Q: The target is 2-amino-4-deoxychorismate dehydrogenase: MEVCILMGSPKKKGNTAAILKPFIEELENYNSNIEVIWLYDCKIEPCIACKKCQDNLFDFGCYCKDDVQKIFKKILMCDLIVFATPIYSWYCTSPMKALLDRLVYGMNKYYGNEKGPALWAGKSVALITTCGYRPEKGADIWENGMKRYCKHSQLKYIGMLVERDLGKPNFMNKEKEEHSRQFAKQIYYILSNSIELDNC

The starting minibinder is: SSEMEKLKKFLVKQLITIKRFITELKISIEEIKNSEDGESEDNLEEIEDLEELLADIQHNYEIMFKAIKKEKGKELLNQVKEELKKQ

Co-folded model of the target and the binder:
């Protein structure tokens, strides 16, 4: 399967990156093709809601020629979109939020004069999240927001892996590693069963 | 020609993906309806939400299907139909 990981953390050696490592390794054991896009390494301008993208029903159509042009194309080619982010101020990081705003208009062609398609409809979405508070208080707003985002965008929300980050040394342990690997196995099972049903 | 072949493969994959999601939504709706609590207020609201999403995705499929047909993609549409028969 083709996997696009949108990495919202600025920290290449941080704890969100550390959780991603076992997840990526497990999916690679199933011969998945994985691309990680580090959003802090990208030029991502905020959306200004001009809706010029609505004039093109089958392509991005955004006037802004920044790195979102390439990210859009990579998402269209994937089976699974992973939004990986630490919780900043109860939500994702700012470059990820800017990306979500650009994509909710650019992918969903129903803000113009015609009810057009959602260009990413049917793709699967998973979240990988670290937060300082307990997940039910620190990541709940982010998860609920993304559930609505996925429903609006005709995306299939799969679930969230979330780990508490207390800011102490030794964040990674065997339990967190196993949680990350099990999340990858569950996702692979879900997507592989969908493929098997299509073949039957 | 190479760019056209890549576009054709993408469009076929996208139609198959959308149709799989339609099938999964139909299954999910029936599972909720057939549960012991299927007529609860929460389950009826979830069914309504899923049925609205299903209608939107069916509309999306029709738009993509017509766009491929207009681009003289009859062979591509037959390929999609053959892939879906394997389900």
């Amino acid at each position: 399967m083709e996997v696009c990981i949108l990495m919202g953390s600025p920290k290449k050696k941080g704890n969100t990156a550390a959780i991603l490592k076992p997840f990526i390794e497990e999916l690679e054991n199933y011969n998945s093709n994985i691309e990680v896009i580090w959003l802090y390494d990208c030029k991502i301008e905020p959306c200004i809601a001009c809706k010029k993208c609505q004039d093109n029903l089958f392509d991005f159509g955004c006037y802004c020629k920044d790195d979102v042009q390439k990210i859009f194309k990579k998402i269209l080619m994937c089976d699974l979109i992973v939004f990986a982010t630490p919780i900043y101020s109860w939500y994702c990081t700012s470059p990820m939020k800017a990306l979500l705003d650009r994509l909710v208009y650019g992918m969903n062609k129903y803000y113009g004069n015609e009810k057009g398609p959602a260009l990413w409809a049917g793709k699967s979405v998973a979240l990988i999240t670290t937060c300082g508070y307990r997940p039910e208080k620190g990541a709940d707003i982010w998860e609920n927001g993304m559930k609505r985002y996925c429903k609006h965008s005709q995306l299939k929300y799969i679930g969230m892996l979330v780990e508490r980050d207390l800011g102490k040394p030794n964040f990674m342990n065997k339990e967190k590693e196993e949680h990350s690997r099990q999340f990858a196995k569950q996702i692979y099972y879900i997507l592989s069963n969908s493929i098997e049903l299509d073949n039957c | 020609s190479s760019e056209m072949e890549k576009l054709k493969k993408f469009l076929v994959k996208q139609l198959i993906t959308i149709k799989r999601f339609i099938t999964e939504l139909k299954i999910s709706i029936e599972e909720i309806k057939n549960s012991e609590d299927g007529e609860s207020e929460d389950n009826l609201e979830e069914i309504e939400d899923l049925e609205e999403l299903l209608a939107d995705i069916q509309h999306n499929y029709e738009i993509m299907f017509k766009a491929i047909k207009k681009e003289k993609g009859k062979e591509l549409l037959n390929q999609v139909k053959e892939e879906l028969k394997k389900q």

All structures and effects on binding here are computed, not measured. What does N78->D do in the first round?

A: The design ranks about the same. Binder position 78, in helix 3, has no lasting target contact as an amide or an acid. The change is dropped, since only those that rank higher are carried forward.

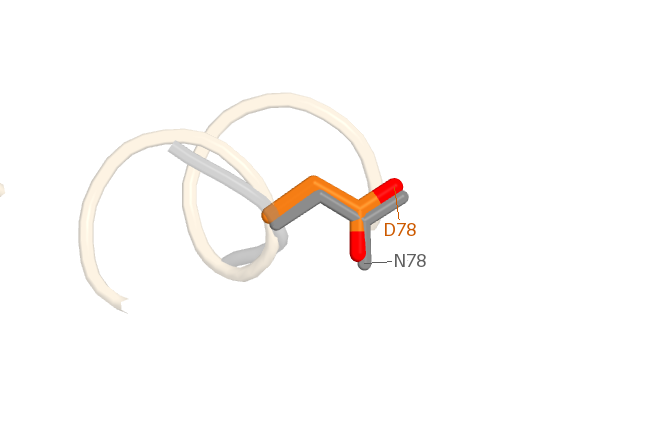
N78->D, with the old side chain gray and the new one orange; target residues, blue in other close-ups, are too distant to appear. Dashes in these pictures mark polar contacts in a single prediction; a bond that most other predictions lack is treated as absent in the text.

Q: What about I57->V in helix 2?

A: This is expected to be a stronger binder and becomes the best design so far. Both side chains rest against target Q154, while binder F21 shifts from target L155 to Q154. Losing one carbon may let the neighboring residues fit together better.

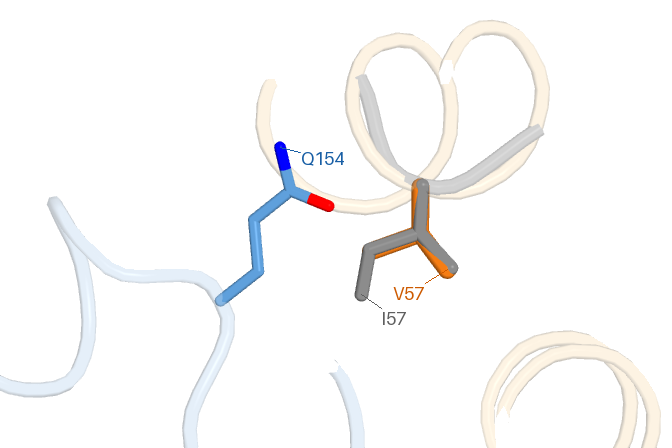
I57->V beside target Q154.

Q: With V57 in place, how does K85->E fare?

A: The ranking holds level, so K85 stays. The charge reversal falls at a helix 3 position where neither residue steadily engages the target.

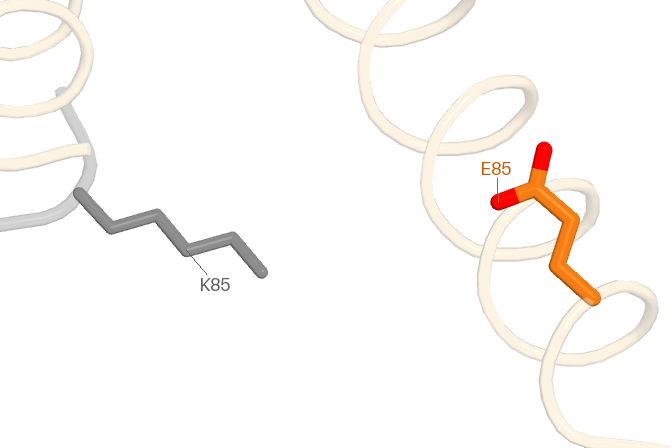
K85->E, with the old binder laid onto the new pose and no target residue close enough to draw.

Q: And E24->V in helix 1?

A: It is expected to hurt and is dropped. The glutamate forms a salt bridge with target K156, which valine only grazes. Binder R20 gains a bridge to target D198, but that apparently cannot make up for the lost charge pair.

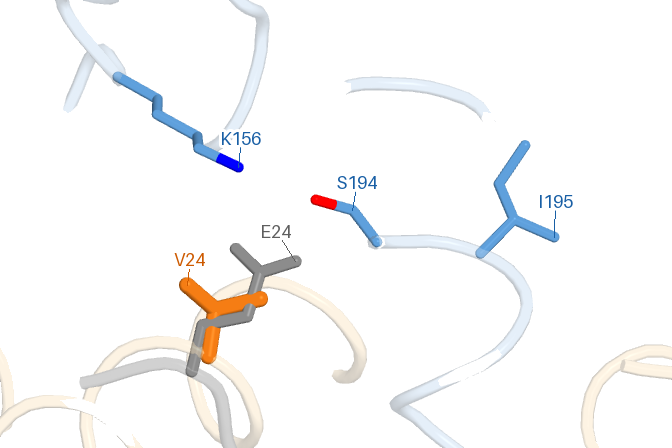
E24->V with target K156, S194 and I195.

Q: What happens with I27->Y?

A: It ranks about the same and is not kept. Isoleucine, in helix 1, lies against target I195, whereas tyrosine finds no stable partner. That hydrophobic contact seems dispensable, though new contacts between binder R20 and target D198 could mask its loss.

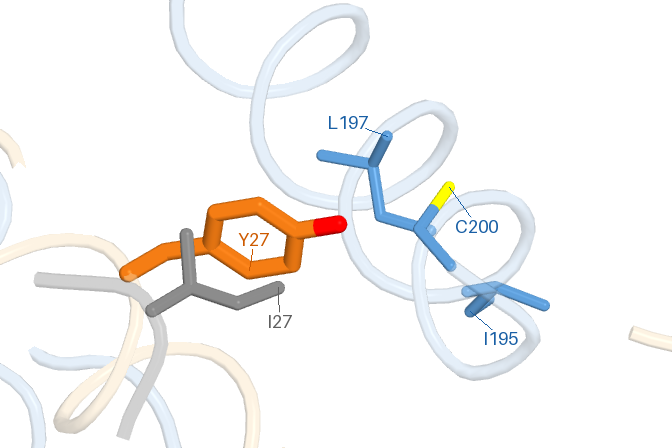
I27->Y with target I195, L197 and C200.

Q: How about N60->V in helix 2?

A: This ranks far lower, so N60 stays. The asparagine sits against target P117 and hydrogen-bonds to target Q154 and the A118 backbone. With valine, the binder cannot be placed reliably on the target. A likely reason is that its nonpolar side chain can supply neither hydrogen bond.

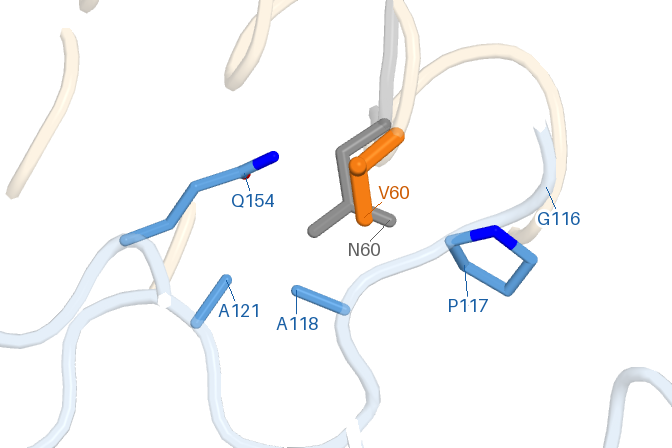
N60->V laid onto the earlier pose, with target P117, A118 and Q154.

Q: What does Q87->H do?

A: No real difference is predicted, and it is set aside. The binder's terminal glutamine brushes target I195 and E196, and histidine brushes only E196. Elsewhere, binder L11 meets target F58, while binder K13 loses its salt bridge to target D79.

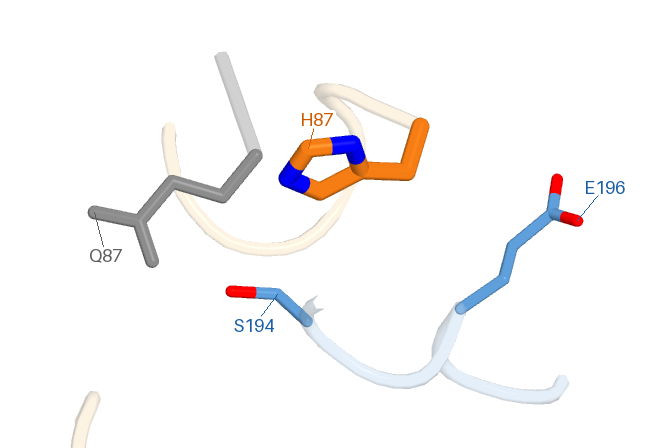
Q87->H near target S194 and E196, with the old binder laid onto the new pose.

Q: And L84->R in helix 3?

A: The rank is essentially unchanged, so L84 remains. Leucine contacts target C200, while arginine only skims target D198. Opposite charges come close here without forming a salt bridge.

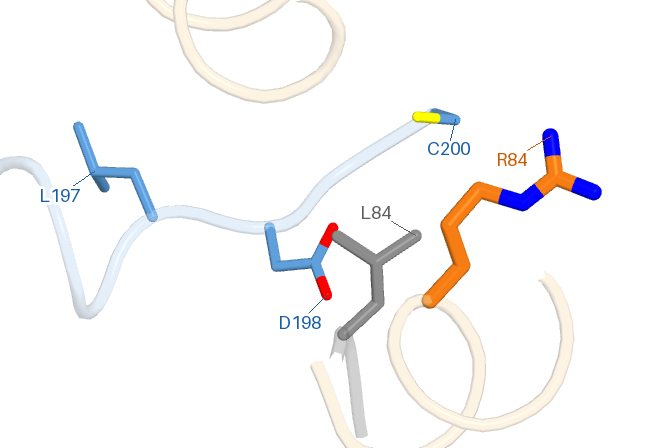
L84->R with target L197, D198 and C200.

Q: How does T23->R/V57->S compare?

A: The pair is expected to give a weaker binder, and neither change is kept. In helix 1, position 23 trades target L197 for D198, which binder R20 also engages. Serine at 57 keeps only a faint contact with target Q154. Being small and polar, it may underfill valine's space, but this round cannot separate the two changes.

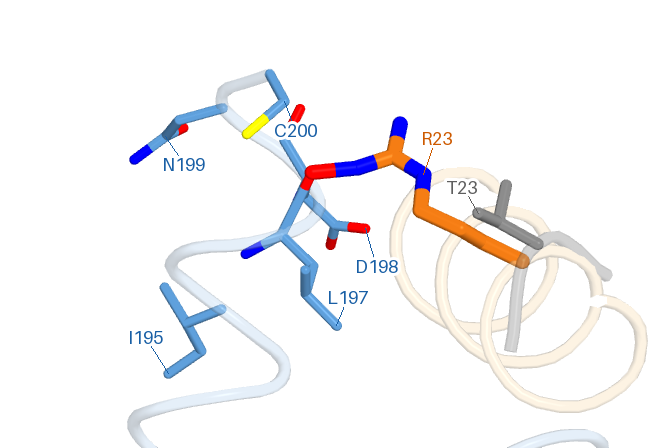
T23->R with target residues including L197 and D198.

Q: What about L84->Q/Q87->R?

A: It ranks level with the best design so far and is dropped. Both positions disengage, 84 from target C200 and 87 from target I195 and E196. This suggests that the binder's C-terminal end contributes little.

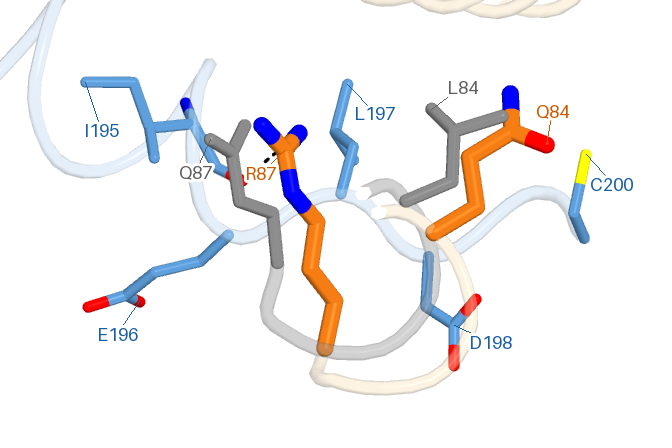
L84->Q/Q87->R with target residues including I195, E196 and C200.

Q: What comes of A67->G in helix 2?

A: The design ranks lower, so A67 stays. Alanine's methyl group rests on target F58, and glycine loses that contact, although binder I18 gains one with target A121. The missing hydrophobic contact and glycine's poor helix-forming tendency could both contribute.

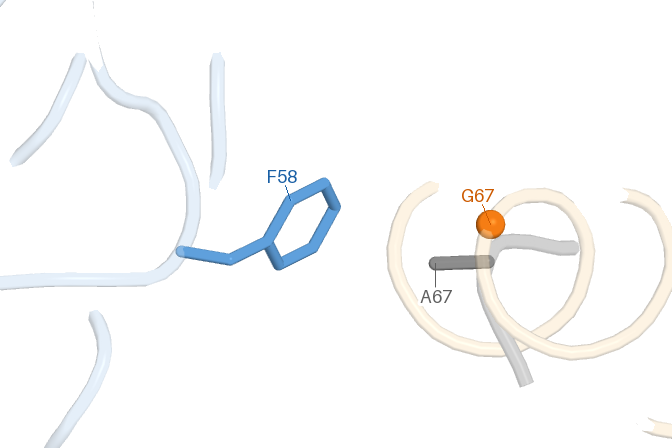
A67->G beside target F58.

Q: And K6->W/T23->K, both in helix 1?

A: Together they are expected to help, and they join V57 in the best design so far. Lysine at 6 hardly reaches target M77, but tryptophan lies against target K73, L76 and M77. Position 23 exchanges its packing against target L197 for light contacts with L197, D198 and C200. Binder K9 and K13 also settle against target M77, though K13 loses a hydrogen bond to its backbone. A broad ring covering a largely hydrophobic patch is a plausible explanation, but neither change is tested alone.

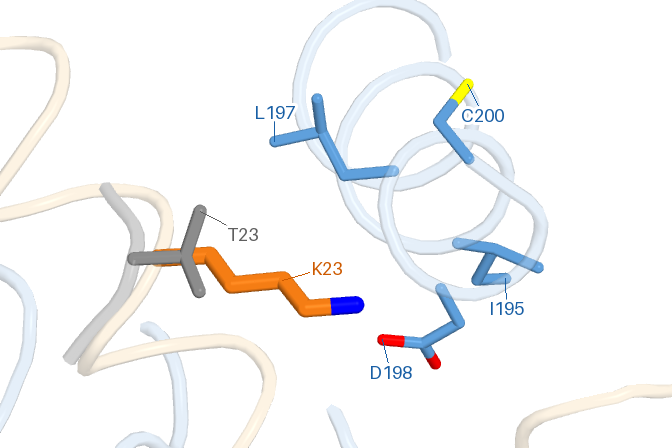
T23->K with target I195, L197, D198 and C200.

Q: On that design, what does M64->R do?

A: It is expected to hurt and is left out. Methionine, in helix 2, fits against target F58 and P117, whereas arginine only grazes P117 and L119. Binder W6 also loses target K73 and L76, and binder F10 loses target L119. This nonpolar surface probably suits a charged group poorly.

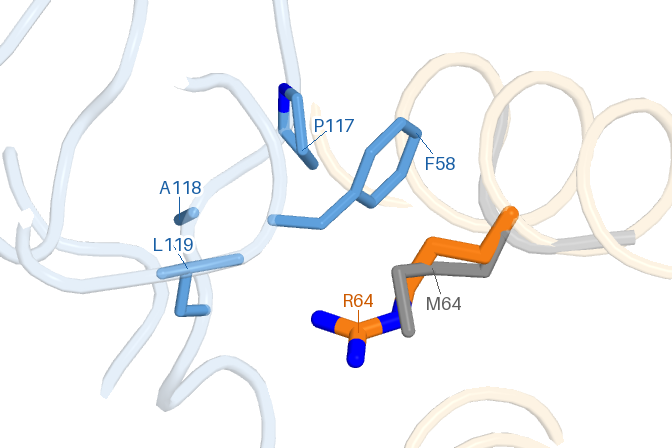
M64->R with target F58, P117, A118 and L119.

Q: How does K23->M fare?

A: It ranks about the same, so K23 stays. Methionine gives up lysine's light contacts with target L197, D198 and C200. That lysine is so replaceable hints that W6 matters more in the earlier pair.

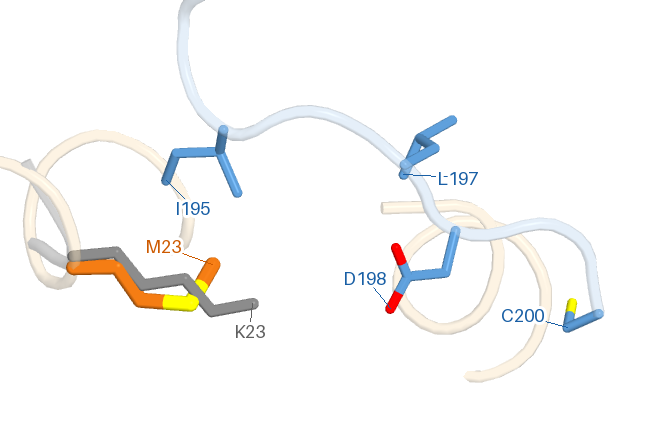
K23->M with target I195, L197, D198 and C200.

Q: What about F10->M/D56->W?

A: The pair is expected neither to help nor to hurt and is not kept. In helix 1, methionine retains phenylalanine's contact with target L76 but loses L119. In helix 2, tryptophan replaces a salt bridge to target K115 with packing against target Y110, H152 and Q154. Gains and losses may cancel, or both changes may be neutral.

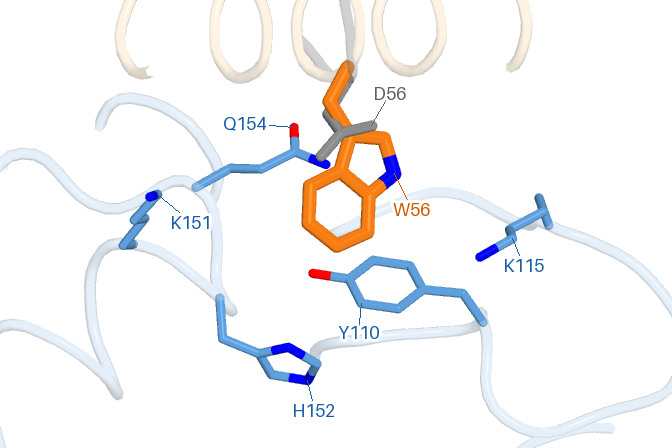
D56->W with target residues including Y110, K115, H152 and Q154.

Q: And V57->Y?

A: A far weaker binder is expected, so V57 stays. Valine nestles against target Q154, while the tyrosine variant has no dependable predicted placement. Since valine also outranks isoleucine, the space is probably too tight for an aromatic ring.

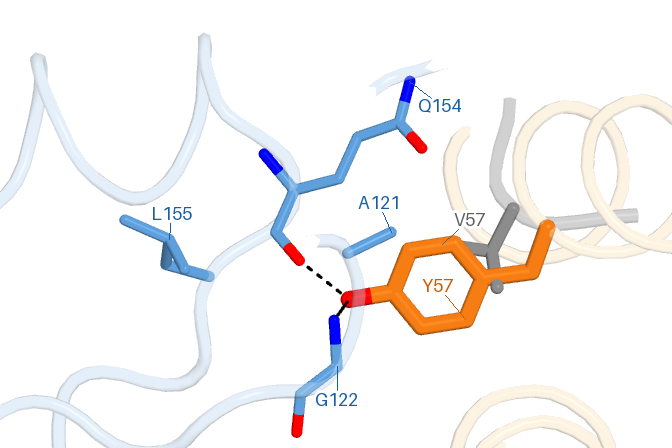
V57->Y laid onto the earlier pose, with target A121, G122, Q154 and L155.

Q: What happens with I16->R in helix 1?

A: It ranks far higher and is kept. Both residues make only glancing contact with target D198. Elsewhere, binder K23, E24 and I68 gain packing against target L197, K156 and F58, respectively, while some contacts go, including the hydrogen bond from binder N60 to target Q154. A positive charge near acidic D198 may be favorable, but the contacts do not explain so large a gain.

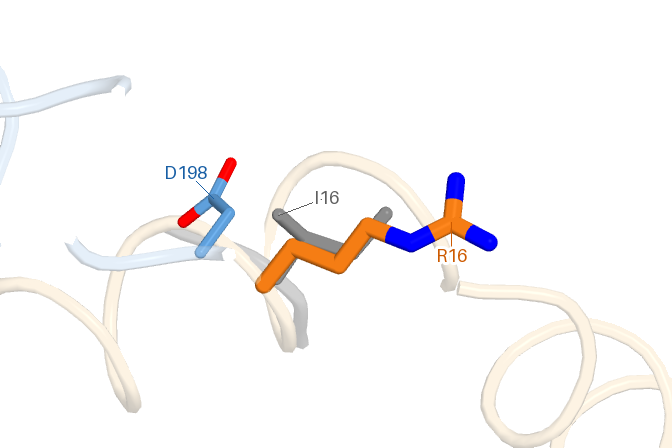
I16->R near target D198.

Q: Which design ranks highest overall?

A: The one carrying K6->W/I16->R/T23->K/I57->V. It is expected to be a far stronger binder than the start, and its interface is predicted with confidence. Its sequence is: SSEMEWLKKFLVKQLRTIKRFIKELKISIEEIKNSEDGESEDNLEEIEDLEELLADVQHNYEIMFKAIKKEKGKELLNQVKEELKKQ

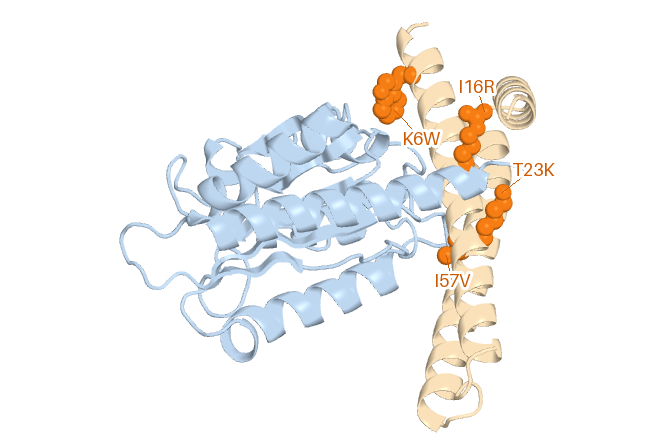
The final complex, with the target pale blue, the binder pale orange and the side chains that differ from the start as orange spheres.

Q: What does this target want from a binder?

A: The predictions favor an interface carried by helices 1 and 2. On helix 1, they favor large hydrophobic side chains at 6 and 10 against target L76 and M77, although the evidence for W6 comes from a paired change. They also favor arginine at 16, near target D198, and glutamate at 24 to pair with target K156.

On helix 2, they favor a compact nonpolar valine at 57 against target Q154, and asparagine at 60 to hydrogen-bond to the target's A118 backbone. Nonpolar M64 and A67 cover target F58.

The changes to avoid most are a bulky ring at 57 and a nonpolar replacement for N60, followed by arginine at 64, glycine at 67 and loss of the acid at 24. The changes tried in helix 3 and the tail leave predicted binding about the same.